The starting design was a 66-residue, three-helix minibinder set against a YCII-related domain-containing protein from leotiomyceta. All structures and changes in binding described here were computed, not measured.

Target sequence: MSLTRSTRQAYLQLARTLKYPSNLSKGRNVSAVDTPVKHEWIVILPDSEGALERRNKARPDHLKALIPRVAAGFWTFGGAVLEETEAPGEYLKVKGSVMLALAESKEQVLQALREDIFHTAGVWDWDKVQVLPFKTGIRKPL

Starting binder: DDDEEVEELLELIYRFFYELVKNGKSDIDIDEVVKALRKLLKIAEKEGEDEAAEIARDLIRFMQYF

Structure prediction before any mutation:
């Protein structure tokens, strides 16, 4: 059950394209002089009390809306904050999100959050959102 | 045939991401994309395709934890 060479090449090419989703966006050669200055932001998003069921129901739409921004390079890191470490065979007890953004301003980050279904469906506790200027020092793949 | 299965799985996954990036939406079911990624991961592991397996694991993690 060995893959043919052409099938293997197509698999690797597609997999690399999906790993770097900016390759799906229409990019142009833009000189660094013409590119707006972007800053890093750490984004800390506690969930509202009792939000887990709302989060699970909204998550498919959240993920679908998130992907274009990930592909555009706006979200550069993200994940779920857990109540406790995962145990085998247990559902994740998610209590929030943490993300890193690459954006020109805090307001751009806040606007992206307001458009997200996790905001509009009351998953994130908007009173507790934090968007802070940040500098990444270490970043290693998992 | 593994070749045909791999091509079908890759087409589904590619179309999902392409539609979201280019059109802003996709009607493809996320559960089917995750199932396809898990099947591709098993095939890549069996065939010793280490880079493809790593990418599949990364995409599954993205789909599950974001």
């Amino acid at each position: 059950m060995s893959l043919t060479r052409s099938t293997r090449q197509a698999y690797l090419q597609l997999a690399r394209t999906l790993k770097y989703p900016s390759n799906l966006s229409k990019g142009r050669n833009v000189s660094a002089v013409d590119t707006p200055v972007k800053h890093e932001w750490i984004v800390i998003l506690p969930d509202s009390e009792g939000a887990l069921e709302r989060r699970n129901k909204a998550r498919p739409d959240h993920l679908k809306a998130l992907i274009p921004r990930v592909a555009a390079g706006f979200w550069t890191f993200g994940g779920a904050v857990l109540e406790e470490t995962e145990a085998p065979g247990e559902y994740l007890k998610v209590k929030g999100s943490v993300m890193l953004a690459l954006a020109e301003s805090k307001e751009q980050v806040l606007q992206a959050l307001r458009e997200d279904i996790f905001h509009t469906a009351g998953v994130w506790d908007w009173d507790k959102v934090q968007v802070l200027p940040f500098k990444t020092g270490i970043r290693k793949p998992l | 045939d593994d070749d045909e299965e791999v091509e079908e799985l890759l087409e589904l996954i590619y179309r999902f991401f392409y539609e979201l990036v280019k059109n802003g939406k996709s009607d493809i079911d996320i559960d089917e994309v995750v199932k396809a990624l898990r099947k591709l991961l098993k095939i890549a592991e069996k065939e010793g395709e280490d880079e493809a397996a790593e990418i599949a694991r990364d995409l599954i993690r993205f789909m599950q934890y974001f």

The binder lay along the target's N-terminal helix, with its L10, L40, A44 and A52 around target Y11, and its E49 and E51 forming salt bridges to target R8 and R16. Binder F16, F17, L20, I30 and F62 covered a second helical patch, around target L63, K64 and I67. The binder's tail, Y65 and F66, reached the target strand at G78 to A80.

Each step made substitutions in the parent, meaning the best binder up to that point.

## Step 1: F16→Y + Q64→M

In brief, the prediction for F16→Y + Q64→M was far worse. Binder F16 had rested on target K64 and I67, while binder Q64 only grazed target R59. The variant could not be placed reliably, so no new contacts explained the loss, and it was dropped.

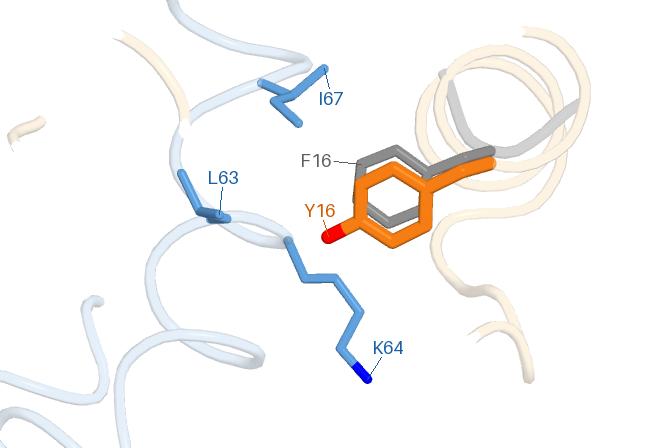
F16→Y beside target L63, K64 and I67, with the old side chain gray, the new one orange and target residues blue. Throughout, dashed lines are the polar contacts of just the one model drawn; some don't hold up in repeat predictions, and the text doesn't count them.

## Step 2: L20→N + E49→Q

L20→N + E49→Q yielded a binder predicted to grip about as firmly as the parent. Binder N20 still lay against target K64 and I67. Binder Q49 replaced the salt bridge to target R8 with a hydrogen bond and touched target L3. Both amides apparently filled the old roles adequately, but neither was kept.

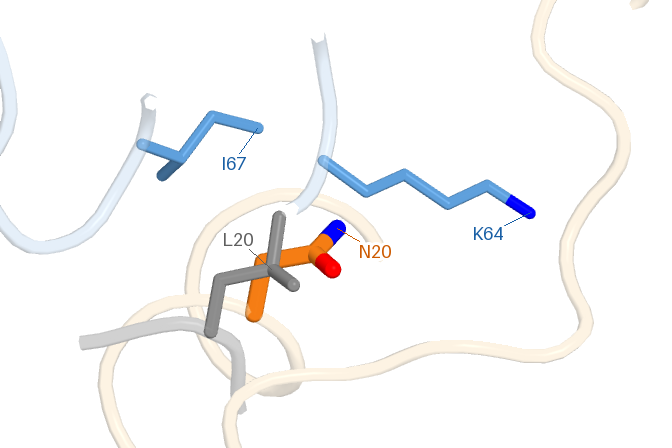
L20→N beside target K64 and I67.

## Step 3: F16→V

With F16→V alone, predicted binding went down. Valine made no lasting contact where the ring had covered target K64 and I67, and binder F62 lost target L63. Valine was probably too short to reach this patch. The parent stood.

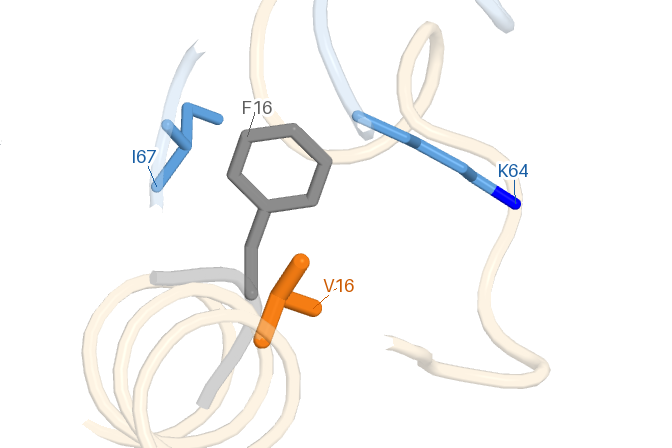
F16→V with target K64 and I67.

## Step 4: F16→W + E51→Q

F16→W + E51→Q was a large predicted setback, and no dependable pose emerged. Tryptophan may have been too bulky beside target K64 and I67, while glutamine lacked the charge for binder E51's salt bridge to target R16. The two effects could not be separated, and both substitutions were discarded.

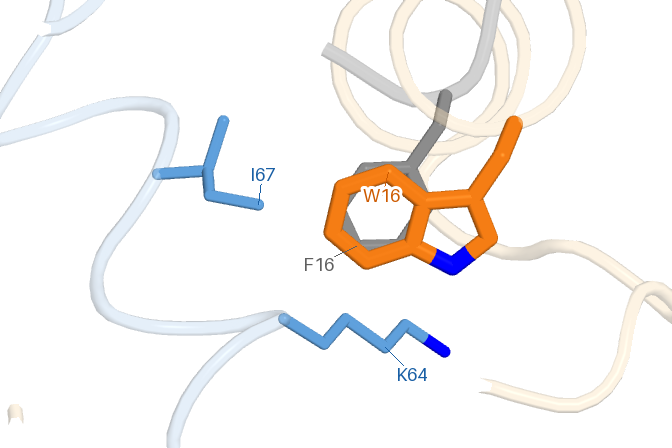
F16→W near target K64 and I67.

## Step 5: L10→D + Q64→M

With L10→D + Q64→M, the modelled association seemed to hold, and the parent stayed. Binder position 10 traded target Y11 and L14 for target T7, while binder M64 only brushed target R59. Since Q64→M was tolerated here, F16→Y became the likelier cause of the loss in step 1.

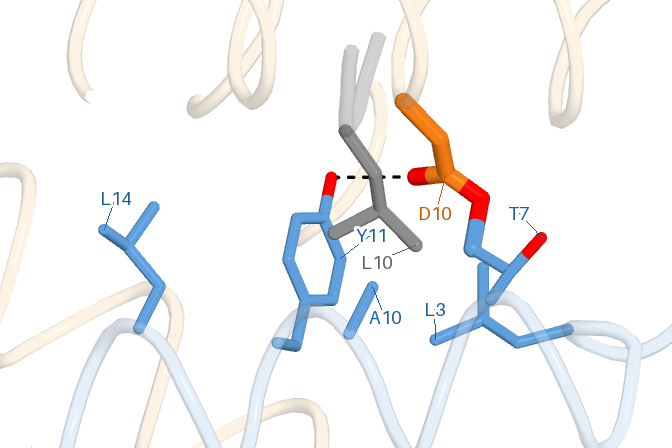
L10→D among target T7, Y11 and L14.

## Step 6: E11→K + I30→V

In a word, the prediction for E11→K + I30→V was better, and the pair was carried forward. Binder V30 kept isoleucine's contacts with target P60, L63 and K64, and binder V21 gained target S25. Binder position 11 had no stable contact before or after. These small differences did not explain the gain; either the charge reversal or the smaller side chain could have contributed.

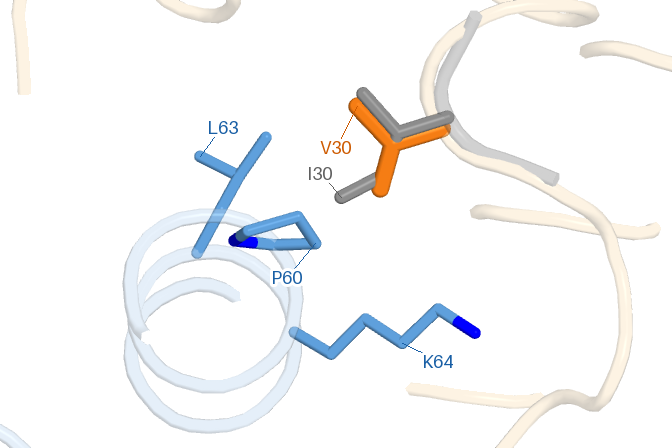
I30→V against target P60, L63 and K64.

## Step 7: L20→I

L20→I gave a binder expected to grip less firmly, and was not kept. Isoleucine retained target K64 and I67 and added target P68, but binder K22 lost its hydrogen bond to the backbone of target L24. Branching next to the backbone may have disturbed how the end of the binder's first helix sat.

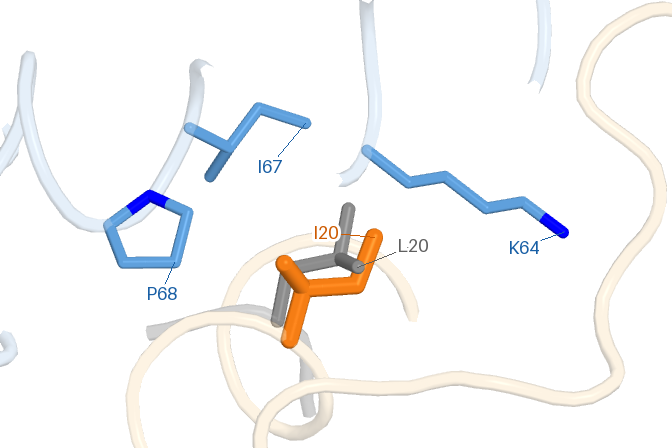
L20→I beside target K64, I67 and P68.

## Step 8: L10→Y

After L10→Y, computed binding stayed put, as did the parent. Tyrosine kept target Y11 but exchanged target A10 and L14 for T7. Binder F17 picked up target L14 while binder D3 lost its hydrogen bonds to target T4, so gains and losses may have cancelled.

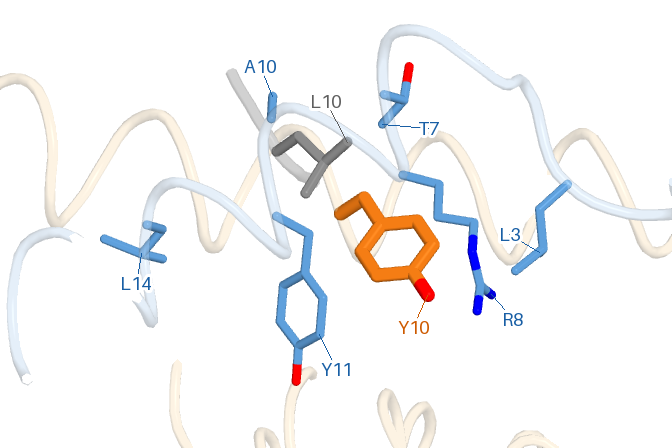
L10→Y among target T7, A10, Y11 and L14.

## Step 9: V21→I + E47→L

V21→I + E47→L was likely a wash for predicted binding, and was set aside. Binder I21 kept target A71 but left target L24 and S25 for I67. Binder L47 gave up glutamate's polar bonds to target S2 and R8 and lay against target M1 and L3, where nonpolar contact may have compensated.

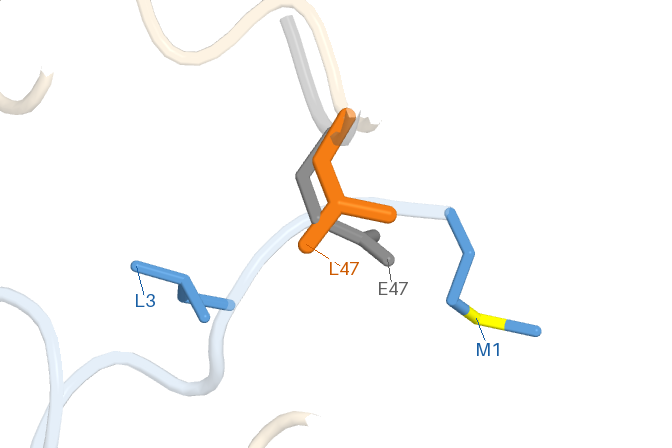
E47→L beside target M1 and L3, with the old binder laid onto the new pose.

## Step 10: L20→V + F66→N

With L20→V + F66→N, the computed association appeared unchanged, and the parent remained. Binder V20 added target P68 to leucine's contacts, while binder I28 lost its backbone hydrogen bond to target K64. Binder N66 shed the ring's contacts with target V70, G78 and M99 but hydrogen-bonded to the backbone of target G79. The level result could have hidden opposing effects.

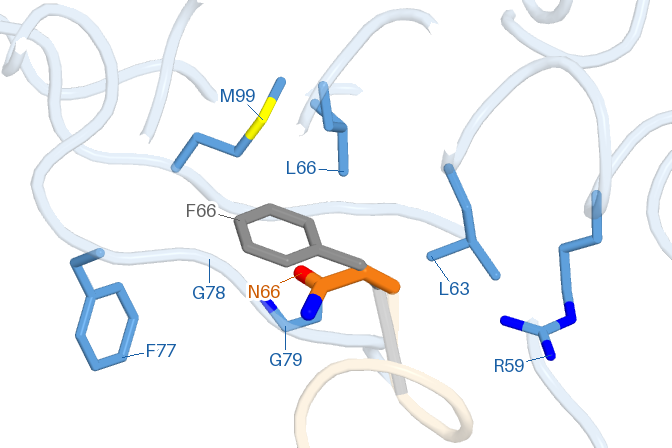
F66→N among target R59, L66, G78, G79 and M99.

## Step 11: L20→P + L59→F

The one-word prediction for L20→P + L59→F was worse, so neither was kept. Binder F59 touched target L18 as leucine had. Binder P20 lost target K64, and neighbouring V21 lost target L24, S25 and A71. Proline, which cannot donate a helical backbone hydrogen bond, was a plausible cause, though it was not tested alone.

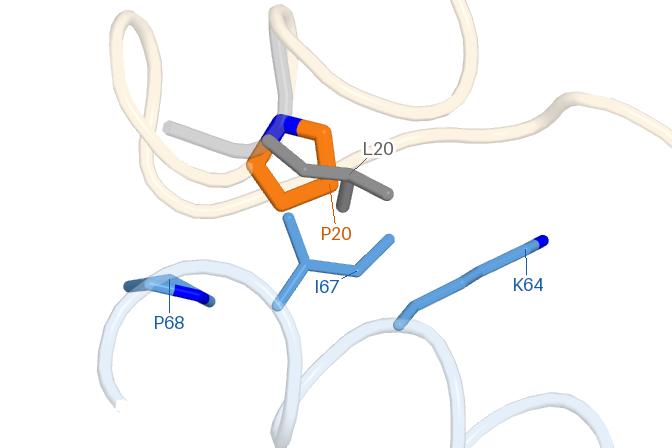
L20→P beside target K64, I67 and P68.

## Step 12: L40→W

L40→W produced a binder with much the same predicted grip, and was not adopted. Leucine had nestled against target Y11, with a hydrogen bond from its own backbone, whereas tryptophan found no steady partner. A new salt bridge from binder D58 to target K19 may have offset the loss.

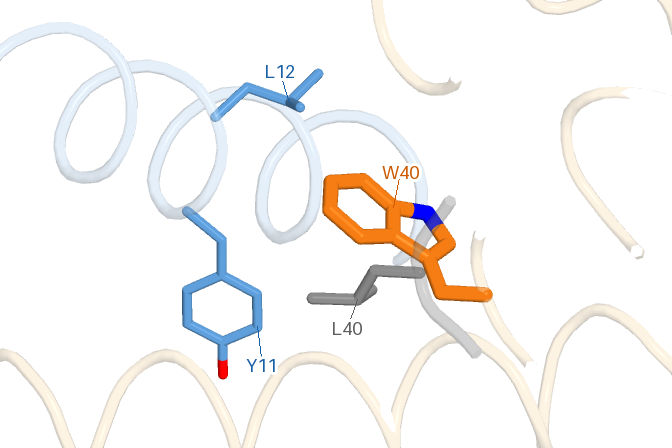
L40→W near target Y11 and L12.

## Step 13: L12→F + E47→L

For L12→F + E47→L, predicted binding stayed level and the parent stood. Binder position 12 had no persistent target contact with either side chain. Binder L47 again traded the salt bridge to target R8 for a place against target M1 and L3, further suggesting that this bridge was replaceable.

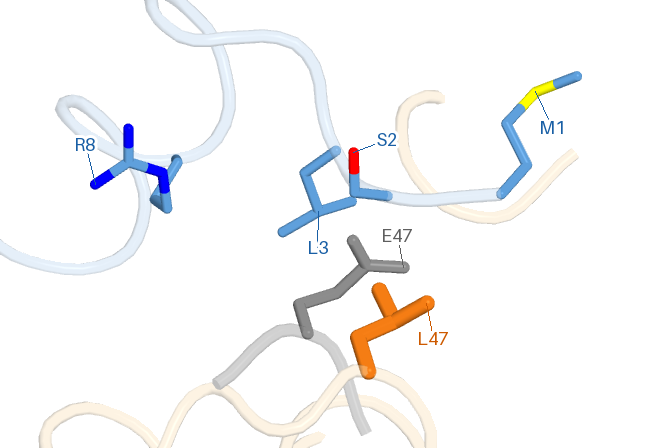
E47→L among target M1, S2, L3 and R8.

## Step 14: E7→Y + V21→L

E7→Y + V21→L was a predicted setback and was dropped. Binder Y7 lay on target T7 and A10, where glutamate had hardly reached. Binder L21 left target L24, S25 and A71 for I67 and P68, and binder K22 lost its hydrogen bond to target L24. That shift may have mattered, although the same bond vanished without penalty in step 13.

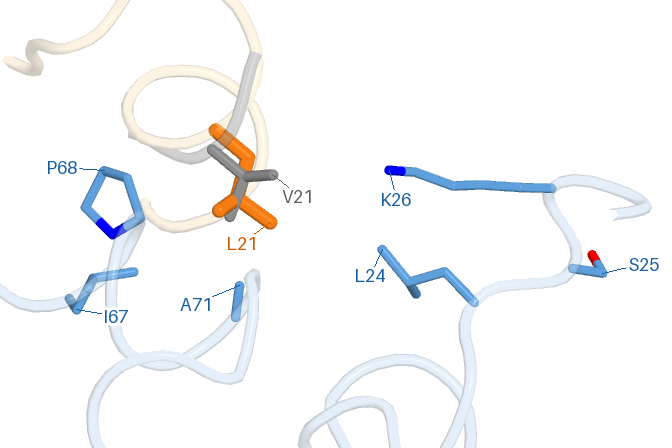
V21→L among target L24, S25, I67, P68 and A71.

## Step 15: F66→N

With F66→N alone, the modelled association seemed to improve, and this became the parent. Asparagine preserved the contacts with target R59 and L66, and again exchanged the ring's other packing for a hydrogen bond to the backbone of target G79. A small amide may have suited the strand's polar backbone better. The result also implied that L20→V had cancelled this benefit in step 10.

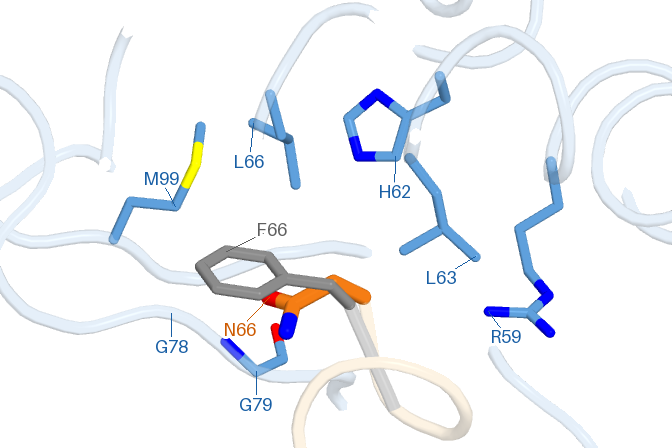
F66→N beside target R59, L66, G78 and G79.

## Step 16: L10→M + F62→L

Summed up in a word, the forecast for L10→M + F62→L was better, and both were kept. Binder M10 covered target A10, Y11 and L14, as leucine had. Binder F62 had leaned on target I67, whereas L62 only skimmed that patch. Binder K22 and E51 gained packing against target L24 and R16, respectively. Flexible methionine or the smaller leucine may have eased the fit, but neither was tested separately.

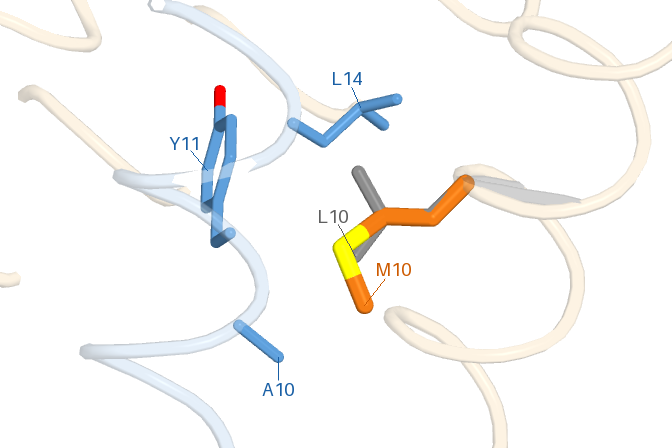
L10→M against target A10, Y11 and L14.

## Step 17: E7→D + A52→V

E7→D + A52→V was predicted to be a wash and was left out. Binder D7 formed a hydrogen bond to target T7, which glutamate had only grazed, and binder V52 stayed on target Y11, adding a backbone hydrogen bond. Binder D3 lost its hold on target T4, perhaps balancing those gains.

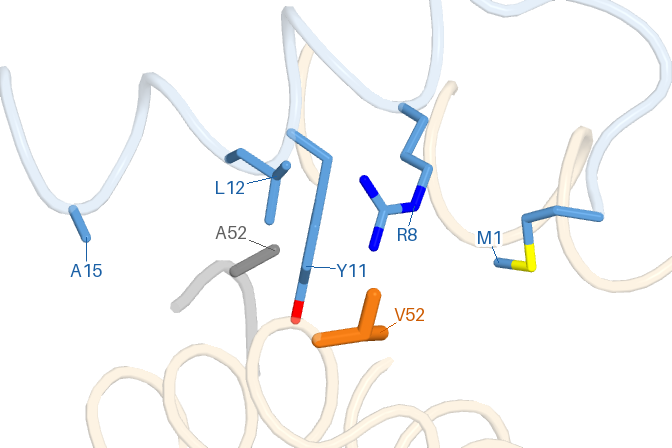
A52→V among target R8, Y11, L12 and A15.

## Step 18: Y14→H

With Y14→H, the predicted association seemed to hold, and the parent was retained. The pose shifted, and histidine touched target A10 where tyrosine had covered target L14 and L24. Binder F17 took up target L14, possibly making up for the smaller ring.

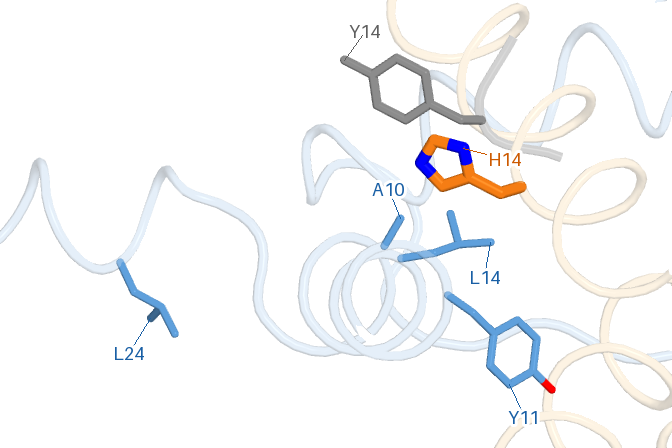
Y14→H near target A10, Y11, L14 and L24.

## The best design

The best design came from step 16. It carried L10→M + E11→K + I30→V + F62→L + F66→N and was predicted to bind far better than the start, with a confidently modelled interface.

Final binder: DDDEEVEELMKLIYRFFYELVKNGKSDIDVDEVVKALRKLLKIAEKEGEDEAAEIARDLIRLMQYN

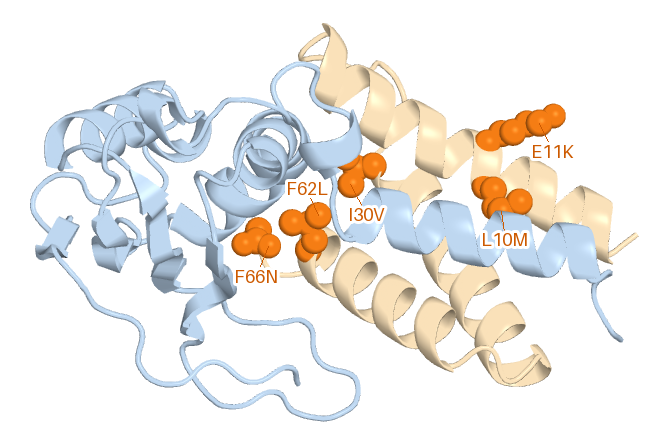
The final complex, with the target pale blue, the binder pale orange and side chains that differ from the start as orange spheres.

## What this target wants

The predictions favored a close nonpolar fit over target K64 and I67, supplied by binder F16 and L20 with support from F17 and V30. Every variant replacing F16 fared worse. At binder position 20, asparagine was tolerated in a pair, but β-branched residues and proline looked best avoided. Binder V21 bridged target L24 and A71, and variants with larger residues there brought no gain.

Along the target's N-terminal helix, the favored design placed nonpolar side chains around target Y11, L14 and L18, and acidic ones opposite target R8 and R16. This side was more forgiving, tolerating substitutions at binder positions 10, 14, 40 and 47.

At binder position 66, the predictions preferred a small polar amide to an aromatic ring. This was the only gain traced to a single substitution, though its hydrogen bond to target G79 was not evident in the final model. Binder K11 with V30, and M10 with L62, were supported only as pairs. Extra bulk or an added contact was not, by itself, a reliable route to better predicted binding.